A phenylalanine stands on a strand of the target, a RelE/ParE family toxin of a type II toxin-antitoxin system from Methanomicrobiales, with a methionine on another strand and a loop rich in lysine and arginine nearby. The binder is a 112-residue nanobody. All structures and binding outcomes here are computational predictions, and none has been measured experimentally.

Target sequence: MTFRLMVDKRALGFLNSLEAKDQRIIKEKLKILQENPYPGSDGDKEKLHTNKKRESYRLHVARSFTVIYNINPDDNLVFITHIMSIEKAHRRYGRI

Starting nanobody: EVQLVESGGGLVQAGGSLRLSCVASGIDISDDPMAWYRQPPGNERDWVATILGDSIQYADSVKGRFTVSRDNAKNTLYLQMNSLEPEDTATYYCWDFQNDIWGQGTLVTVSS

Numbering is sequential along each chain, not by an antibody scheme. At the start, binder Pro33, Thr50, Leu52 and Phe97 surround target Phe79, while binder Asp32 and Asp100 form salt bridges with target Lys52 and Arg54. Each variant is made from, and compared with, the best design so far, called the baseline.

## Variant 1

Leu52→Asn/Gln98→Asp is disfavored by the calculation. In the baseline, CDR2 Leu52 rests against target Met6, Asp8 and Phe79, and CDR3 Gln98 hydrogen-bonds to target Arg54, Ser56 and Asn70. The variant cannot be placed reliably; lost hydrophobic contact or shorter reach could be responsible.

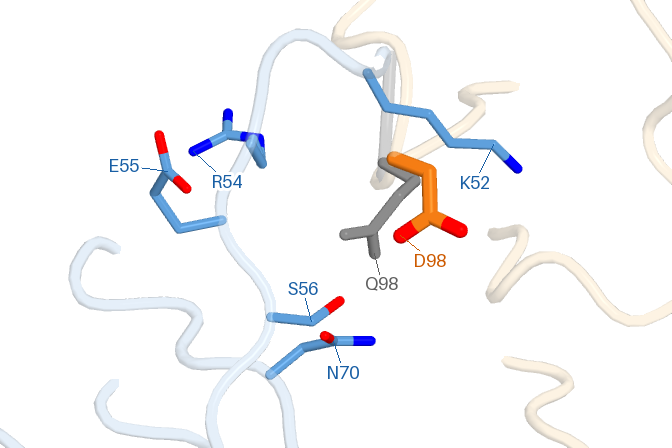
Gln98→Asp laid onto the baseline pose near target Lys52, Arg54 and Asn70, with the old side chain gray, the new one orange and target residues blue. The close-ups each come from a single predicted structure, whose polar contacts are dashed; a bond that most other predictions lack is treated as absent in the text.

## Variant 2

Asp32→Val/Asn99→Glu is expected to reduce affinity. Valine cannot keep the salt bridge from CDR1 to target Lys52. Glutamate might seem suited to target Lys52 and Lys53, which Asn99 only grazes, but no dependable binding geometry emerges to show such a pairing.

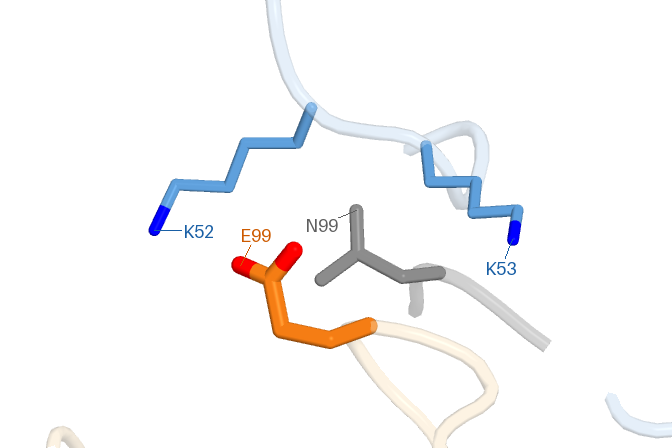
Asn99→Glu beside target Lys52 and Lys53.

## Variant 3

The calculation favors Gly53→Arg/Asp54→Ser, which becomes the baseline. Where glycine offered almost nothing, arginine lies along target Asp8, Arg10, Thr81 and His82, forming a salt bridge with Asp8 and a hydrogen bond to the Thr81 backbone. Serine replaces a negative charge near Asp8 with hydrogen bonding to it. Both changes plausibly suit this acidic spot, despite the positive target Arg10 nearby.

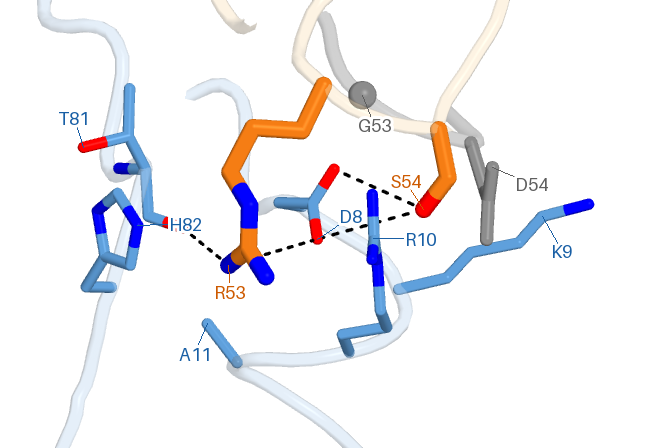
Gly53→Arg/Asp54→Ser with target Asp8, Arg10, Thr81 and His82.

## Variant 4

Ser55→Trp/Gln98→Thr is strongly disfavored by the calculation. Ser55 hydrogen-bonds to the backbone of target Val7 and Lys9, where tryptophan may be too bulky, and threonine may fall short of target Asn70, which Gln98 reaches. The variant's position is too uncertain to test either idea.

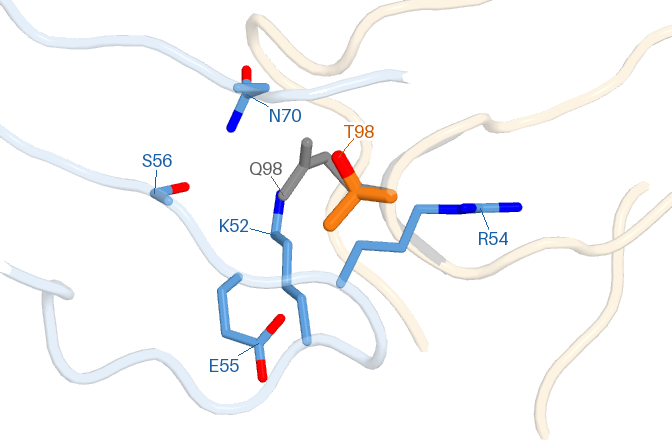
Gln98→Thr laid onto the baseline pose near target Lys52, Arg54 and Asn70.

## Variant 5

Leu52→Val/Ser55→Thr is expected to reduce affinity, and yields no trustworthy arrangement. Both replacements look conservative, but both put a branch next to the backbone. Valine may also be too short to cover the surface Leu52 spans, from target Met6 to Phe79 and Thr81.

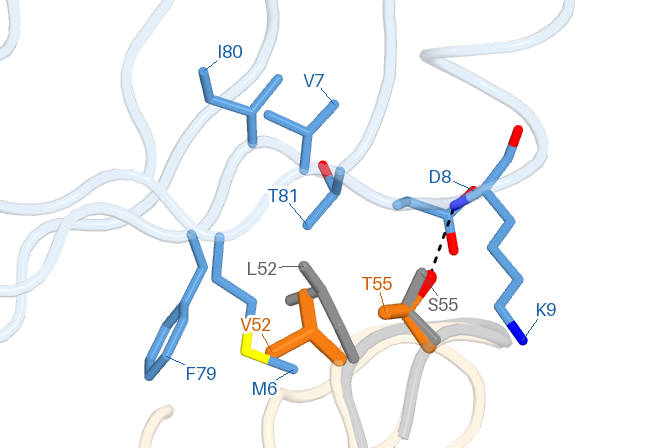
Leu52→Val/Ser55→Thr with target Met6, Val7, Asp8 and Phe79.

## Variant 6

With Pro33→Met/Leu52→His, a large reduction in affinity is expected. Both original residues touch target Phe79. Exchanging a rigid proline for a flexible chain and leucine for a polar ring may spoil that fit, though the new contacts cannot be resolved.

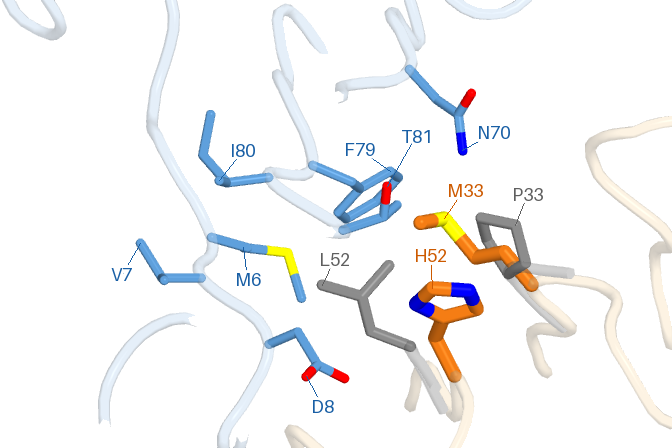
Pro33→Met/Leu52→His around target Met6 and Phe79.

## Variant 7

Ser55→Pro/Gln57→Ala/Asn99→Tyr is strongly favored by the calculation and is carried forward. Tyrosine now lies against target Lys52, as suits a ring beside a long lysine chain. Proline gives up the hydrogen bonds of Ser55, and alanine loses most contact with target Met6, which binder Ile56 takes up. Binder Ser54 reaches the target Lys9 backbone, and binder Asp31 pairs with target Arg92. Proline may help shape CDR2, but no replacement can be credited alone.

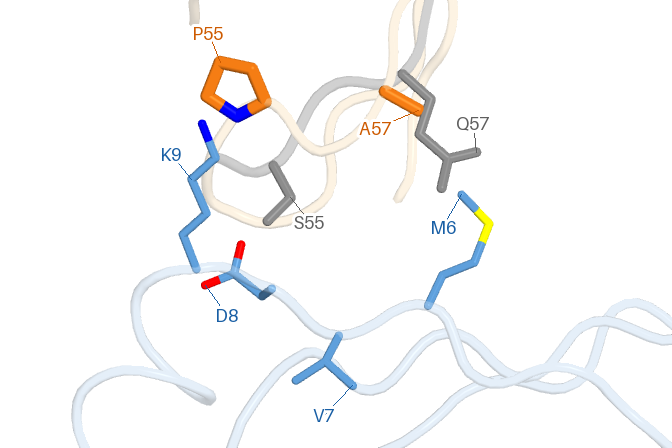
Ser55→Pro/Gln57→Ala beside target Met6, Val7, Asp8 and Lys9.

## Variant 8

The calculation strongly disfavors Pro33→Ala/Arg53→Leu/Asp100→Phe. The replacements trim a contact with target Phe79 and remove the charges that pair with target Asp8 on one side and target Lys53 and Arg54 on the other. The resulting complex is poorly defined.

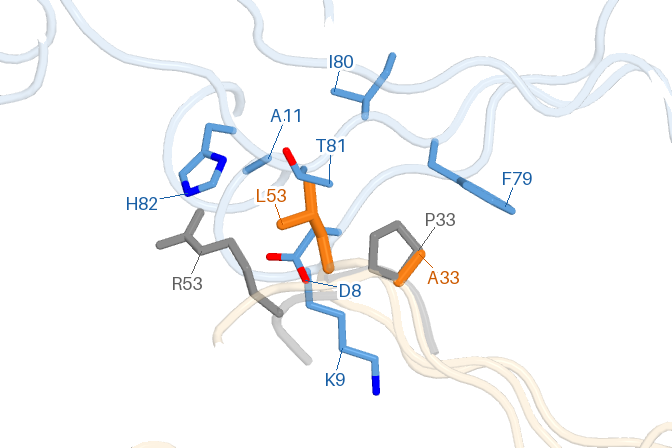
Pro33→Ala/Arg53→Leu laid onto the baseline pose near target Asp8, Phe79 and His82.

## Variant 9

Asp28→Glu is expected to leave affinity essentially unchanged, and the baseline stays. Either acid in this CDR1 position only brushes target Lys52, so the extra length finds no new partner.

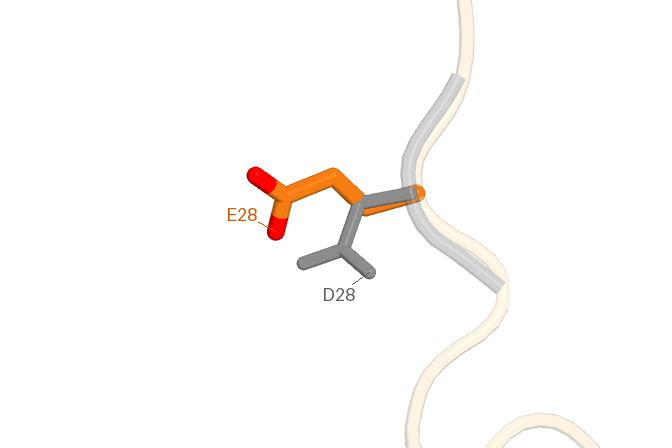
Asp28→Glu, with no target residue close enough to be drawn.

## Variant 10

Arg53→Leu alone is expected to reduce affinity sharply. Leucine still touches target Asp8 and His82 and keeps the main-chain hydrogen bond, but loses the salt bridge to Asp8 and the bond to the target Thr81 backbone. Binder Asp31 also parts from target Arg92. Arginine's polar tip evidently supplies something that hydrophobic bulk does not.

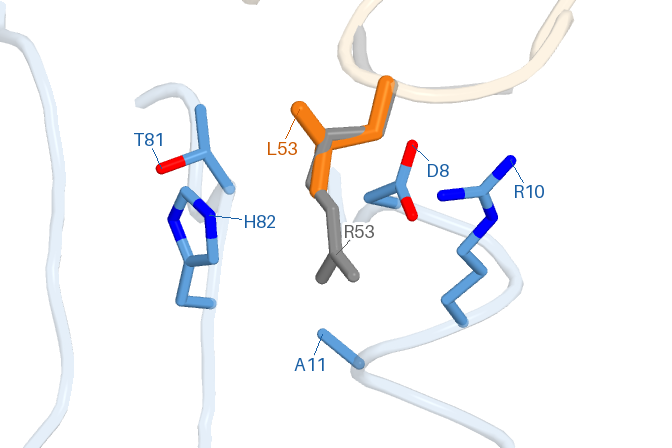
Arg53→Leu with target Asp8, Arg10, Thr81 and His82.

## Variant 11

Ile56→Tyr/Phe97→Ser is favored by the calculation and becomes the baseline. Tyrosine extends the contact with target Met6 to Val7. In CDR3, serine keeps the main-chain bond to target Arg54 and contact with Phe79, but no longer covers target Asn70 and Asn72, a polar patch that may not need a ring. The pair comes out ahead even though binder Arg53 loses its salt bridge to target Asp8.

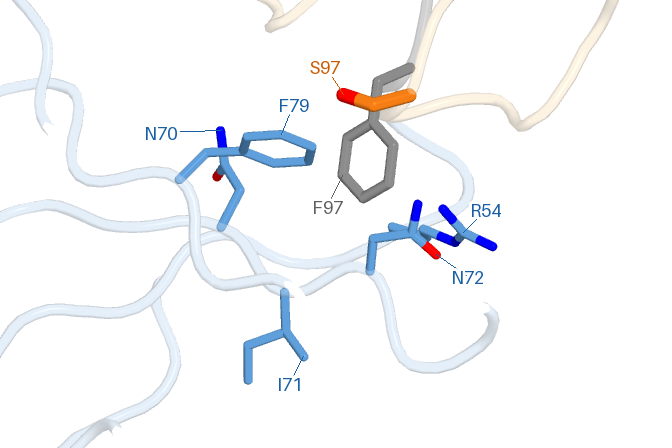
Phe97→Ser with target Arg54, Asn70, Asn72 and Phe79.

## Variant 12

A steep drop in affinity is expected for Asp32→Thr/Tyr99→Phe, whose placement is unclear. Both positions meet target Lys52. Phenylalanine keeps the ring and sheds only a hydroxyl, so the lost Asp32 salt bridge is the more obvious suspect, though it is not tested alone.

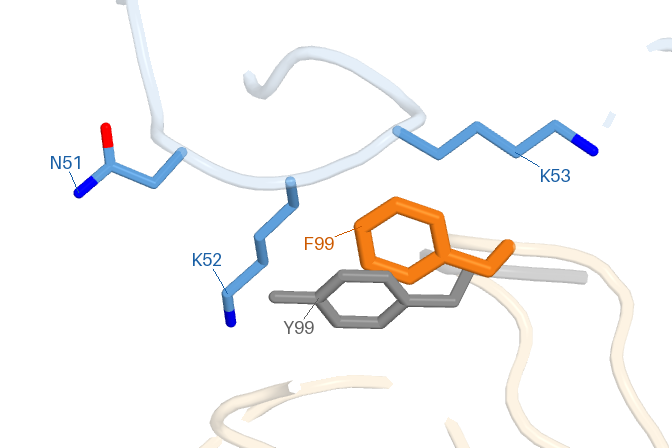
Tyr99→Phe laid onto the baseline pose near target Asn51, Lys52 and Lys53.

## Variant 13

Asp100→Tyr is strongly disfavored by the calculation. Tyrosine escapes the like charge of target Asp74 and settles against target Pro73, but forfeits the salt bridge to target Arg54. Binder Asp32 switches from target Lys52 to Arg54, and binder Ser97 loses its main-chain bond to Arg54. The acid seems to hold CDR3 in register with the basic loop.

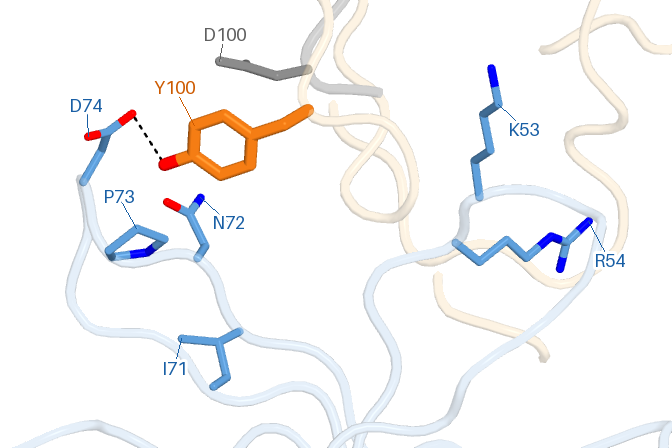
Asp100→Tyr with target Lys53, Arg54, Pro73 and Asp74.

## Variant 14

Arg53→Asn/Tyr56→Asn/Ser97→Ala is expected to reduce affinity greatly. All three side chains shrink, and no credible complex results. Asparagine probably cannot match the reach of Arg53 to target Thr81 and His82, or the cover Tyr56 gives target Met6 and Val7.

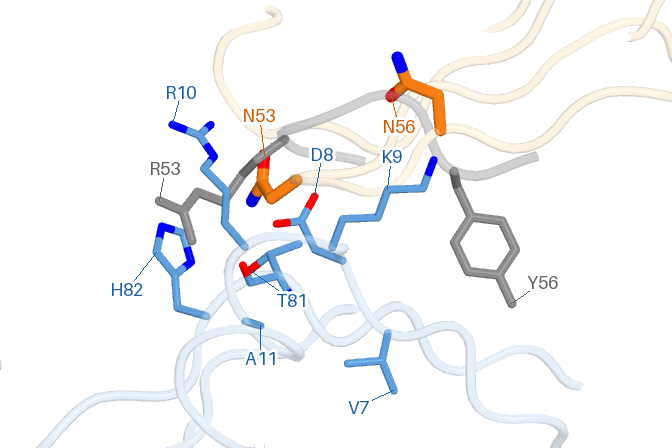
Arg53→Asn/Tyr56→Asn laid onto the baseline pose near target Val7, Asp8 and His82.

## Variant 15

The calculation weighs heavily against Arg53→Tyr/Tyr56→Gly/Trp95→Arg. Position 53 loses its charge, glycine leaves no side chain for target Met6 and Val7, and a positive charge replaces a CDR3 tryptophan that skims target Arg54 and Phe79. With the docking uncertain, these effects cannot be separated.

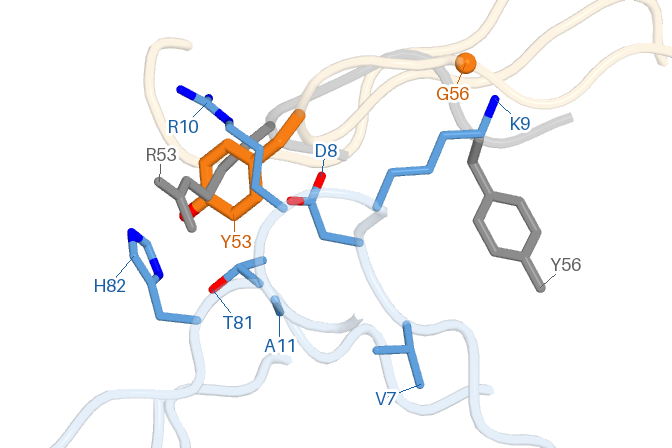
Arg53→Tyr/Tyr56→Gly laid onto the baseline pose near target Val7, Asp8 and His82.

## Variant 16

Ser97→Asn is expected to enhance affinity and is adopted as the baseline. Asparagine keeps serine's contacts and adds hydrogen bonds to target Arg54, Asn72 and the Ile71 backbone, while binder Pro33 gains contact with target Asn70. An amide both donates and accepts hydrogen bonds, which likely suits this polar rim beside target Phe79.

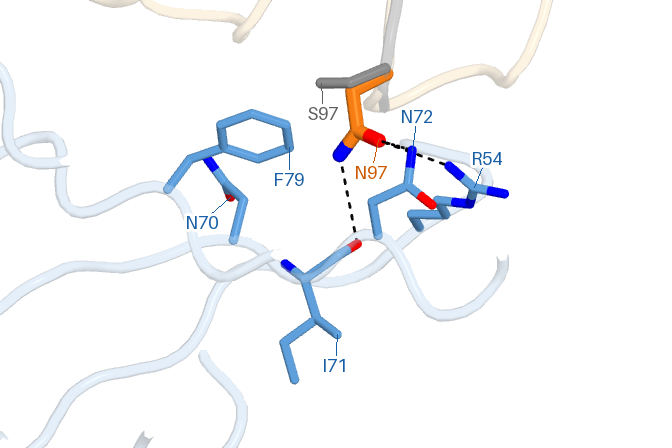
Ser97→Asn with target Arg54, Ile71, Asn72 and Phe79.

## Variant 17

Leu52→Tyr/Arg53→Ser/Tyr99→Arg is strongly disfavored by the calculation, which cannot settle on an orientation. Tyrosine may crowd target Phe79, serine lacks arginine's reach toward target Thr81, and the new arginine puts a positive charge where a ring lay against target Lys52.

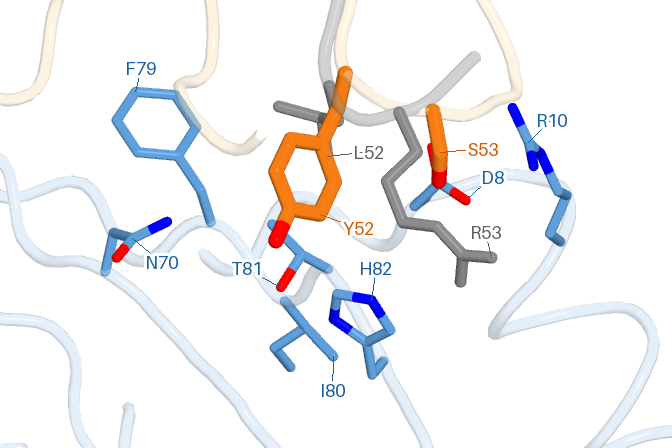
Leu52→Tyr/Arg53→Ser laid onto the baseline pose near target Asp8, Phe79 and His82.

## Variant 18

For Leu52→His/Ser54→Asn, the expected loss of affinity is large. Histidine again replaces the hydrophobic contact with target Phe79, and asparagine may not fit where the small Ser54 hydrogen-bonds to target Asp8 and Arg10. These remain guesses, as the modelled placement is unreliable.

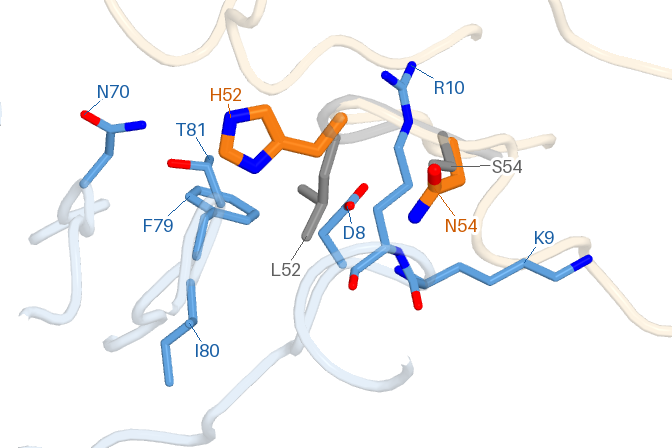
Leu52→His/Ser54→Asn laid onto the baseline pose near target Asp8, Arg10 and Phe79.

## Variant 19

Ser30→Leu/Ser54→Thr/Asn97→Phe is disfavored by the calculation. CDR1 Leu30 gains a main-chain bond to target Lys52, and threonine keeps the bonds to target Asp8 but trades hydrogen bonding with target Arg10 for packing and a bond to the Lys9 backbone. Phenylalanine covers target Arg54, Ile71 and Asn72 without asparagine's side-chain hydrogen bonds, a plausible cost given variant 16.

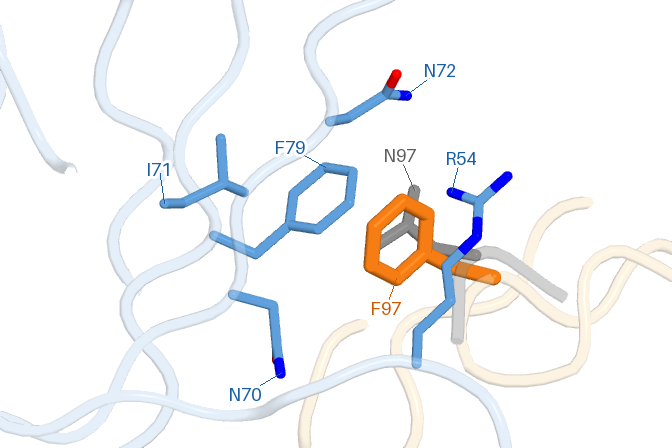
Asn97→Phe with target Arg54, Asn70, Asn72 and Phe79.

## The resulting design

The best design is variant 16, which carries Gly53→Arg/Asp54→Ser/Ser55→Pro/Ile56→Tyr/Gln57→Ala/Phe97→Asn/Asn99→Tyr relative to the start. It is strongly favored over the starting nanobody, and its interface is predicted with confidence.

Final nanobody: EVQLVESGGGLVQAGGSLRLSCVASGIDISDDPMAWYRQPPGNERDWVATILRSPYAYADSVKGRFTVSRDNAKNTLYLQMNSLEPEDTATYYCWDNQYDIWGQGTLVTVSS

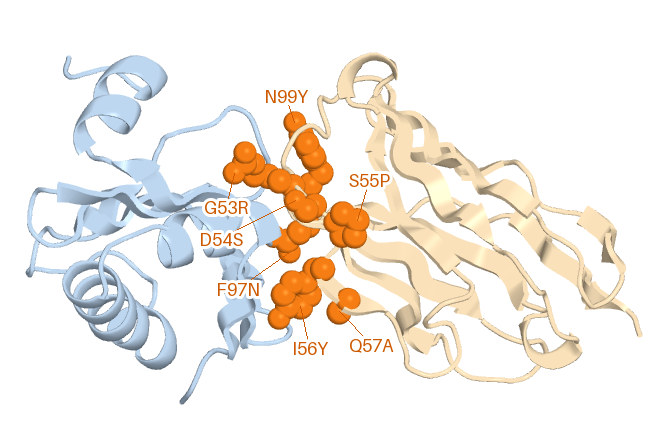
The whole final complex, target pale blue and binder pale orange, with side chains that differ from the start as orange spheres.

## What this target wants

Over target Met6, Val7 and Phe79, the predictions favor nonpolar cover from binder Pro33, Leu52 and Tyr56. Every variant altering Pro33 or Leu52 is disfavored, though always with other replacements present. Around target Asp8, they favor a small, neutral hydrogen-bonding residue at binder position 54 and arginine at 53, long enough to reach target Thr81 and His82; its salt bridge is not a constant feature. Pro55 and Ala57 belong to a favored combination despite making little contact.

At the target's basic loop, Lys52 to Arg54, the predictions favor binder acids at 32 and 100 and tyrosine at 99. Toward target Asn70 and Asn72, they favor amides, with binder Asn97 and Gln98 supplying hydrogen bonds.

The clearest things to avoid, each disfavored on its own, are leucine in place of binder Arg53 and tyrosine in place of binder Asp100. In these models, hydrophobic bulk does not make up for a lost, well-placed charged group.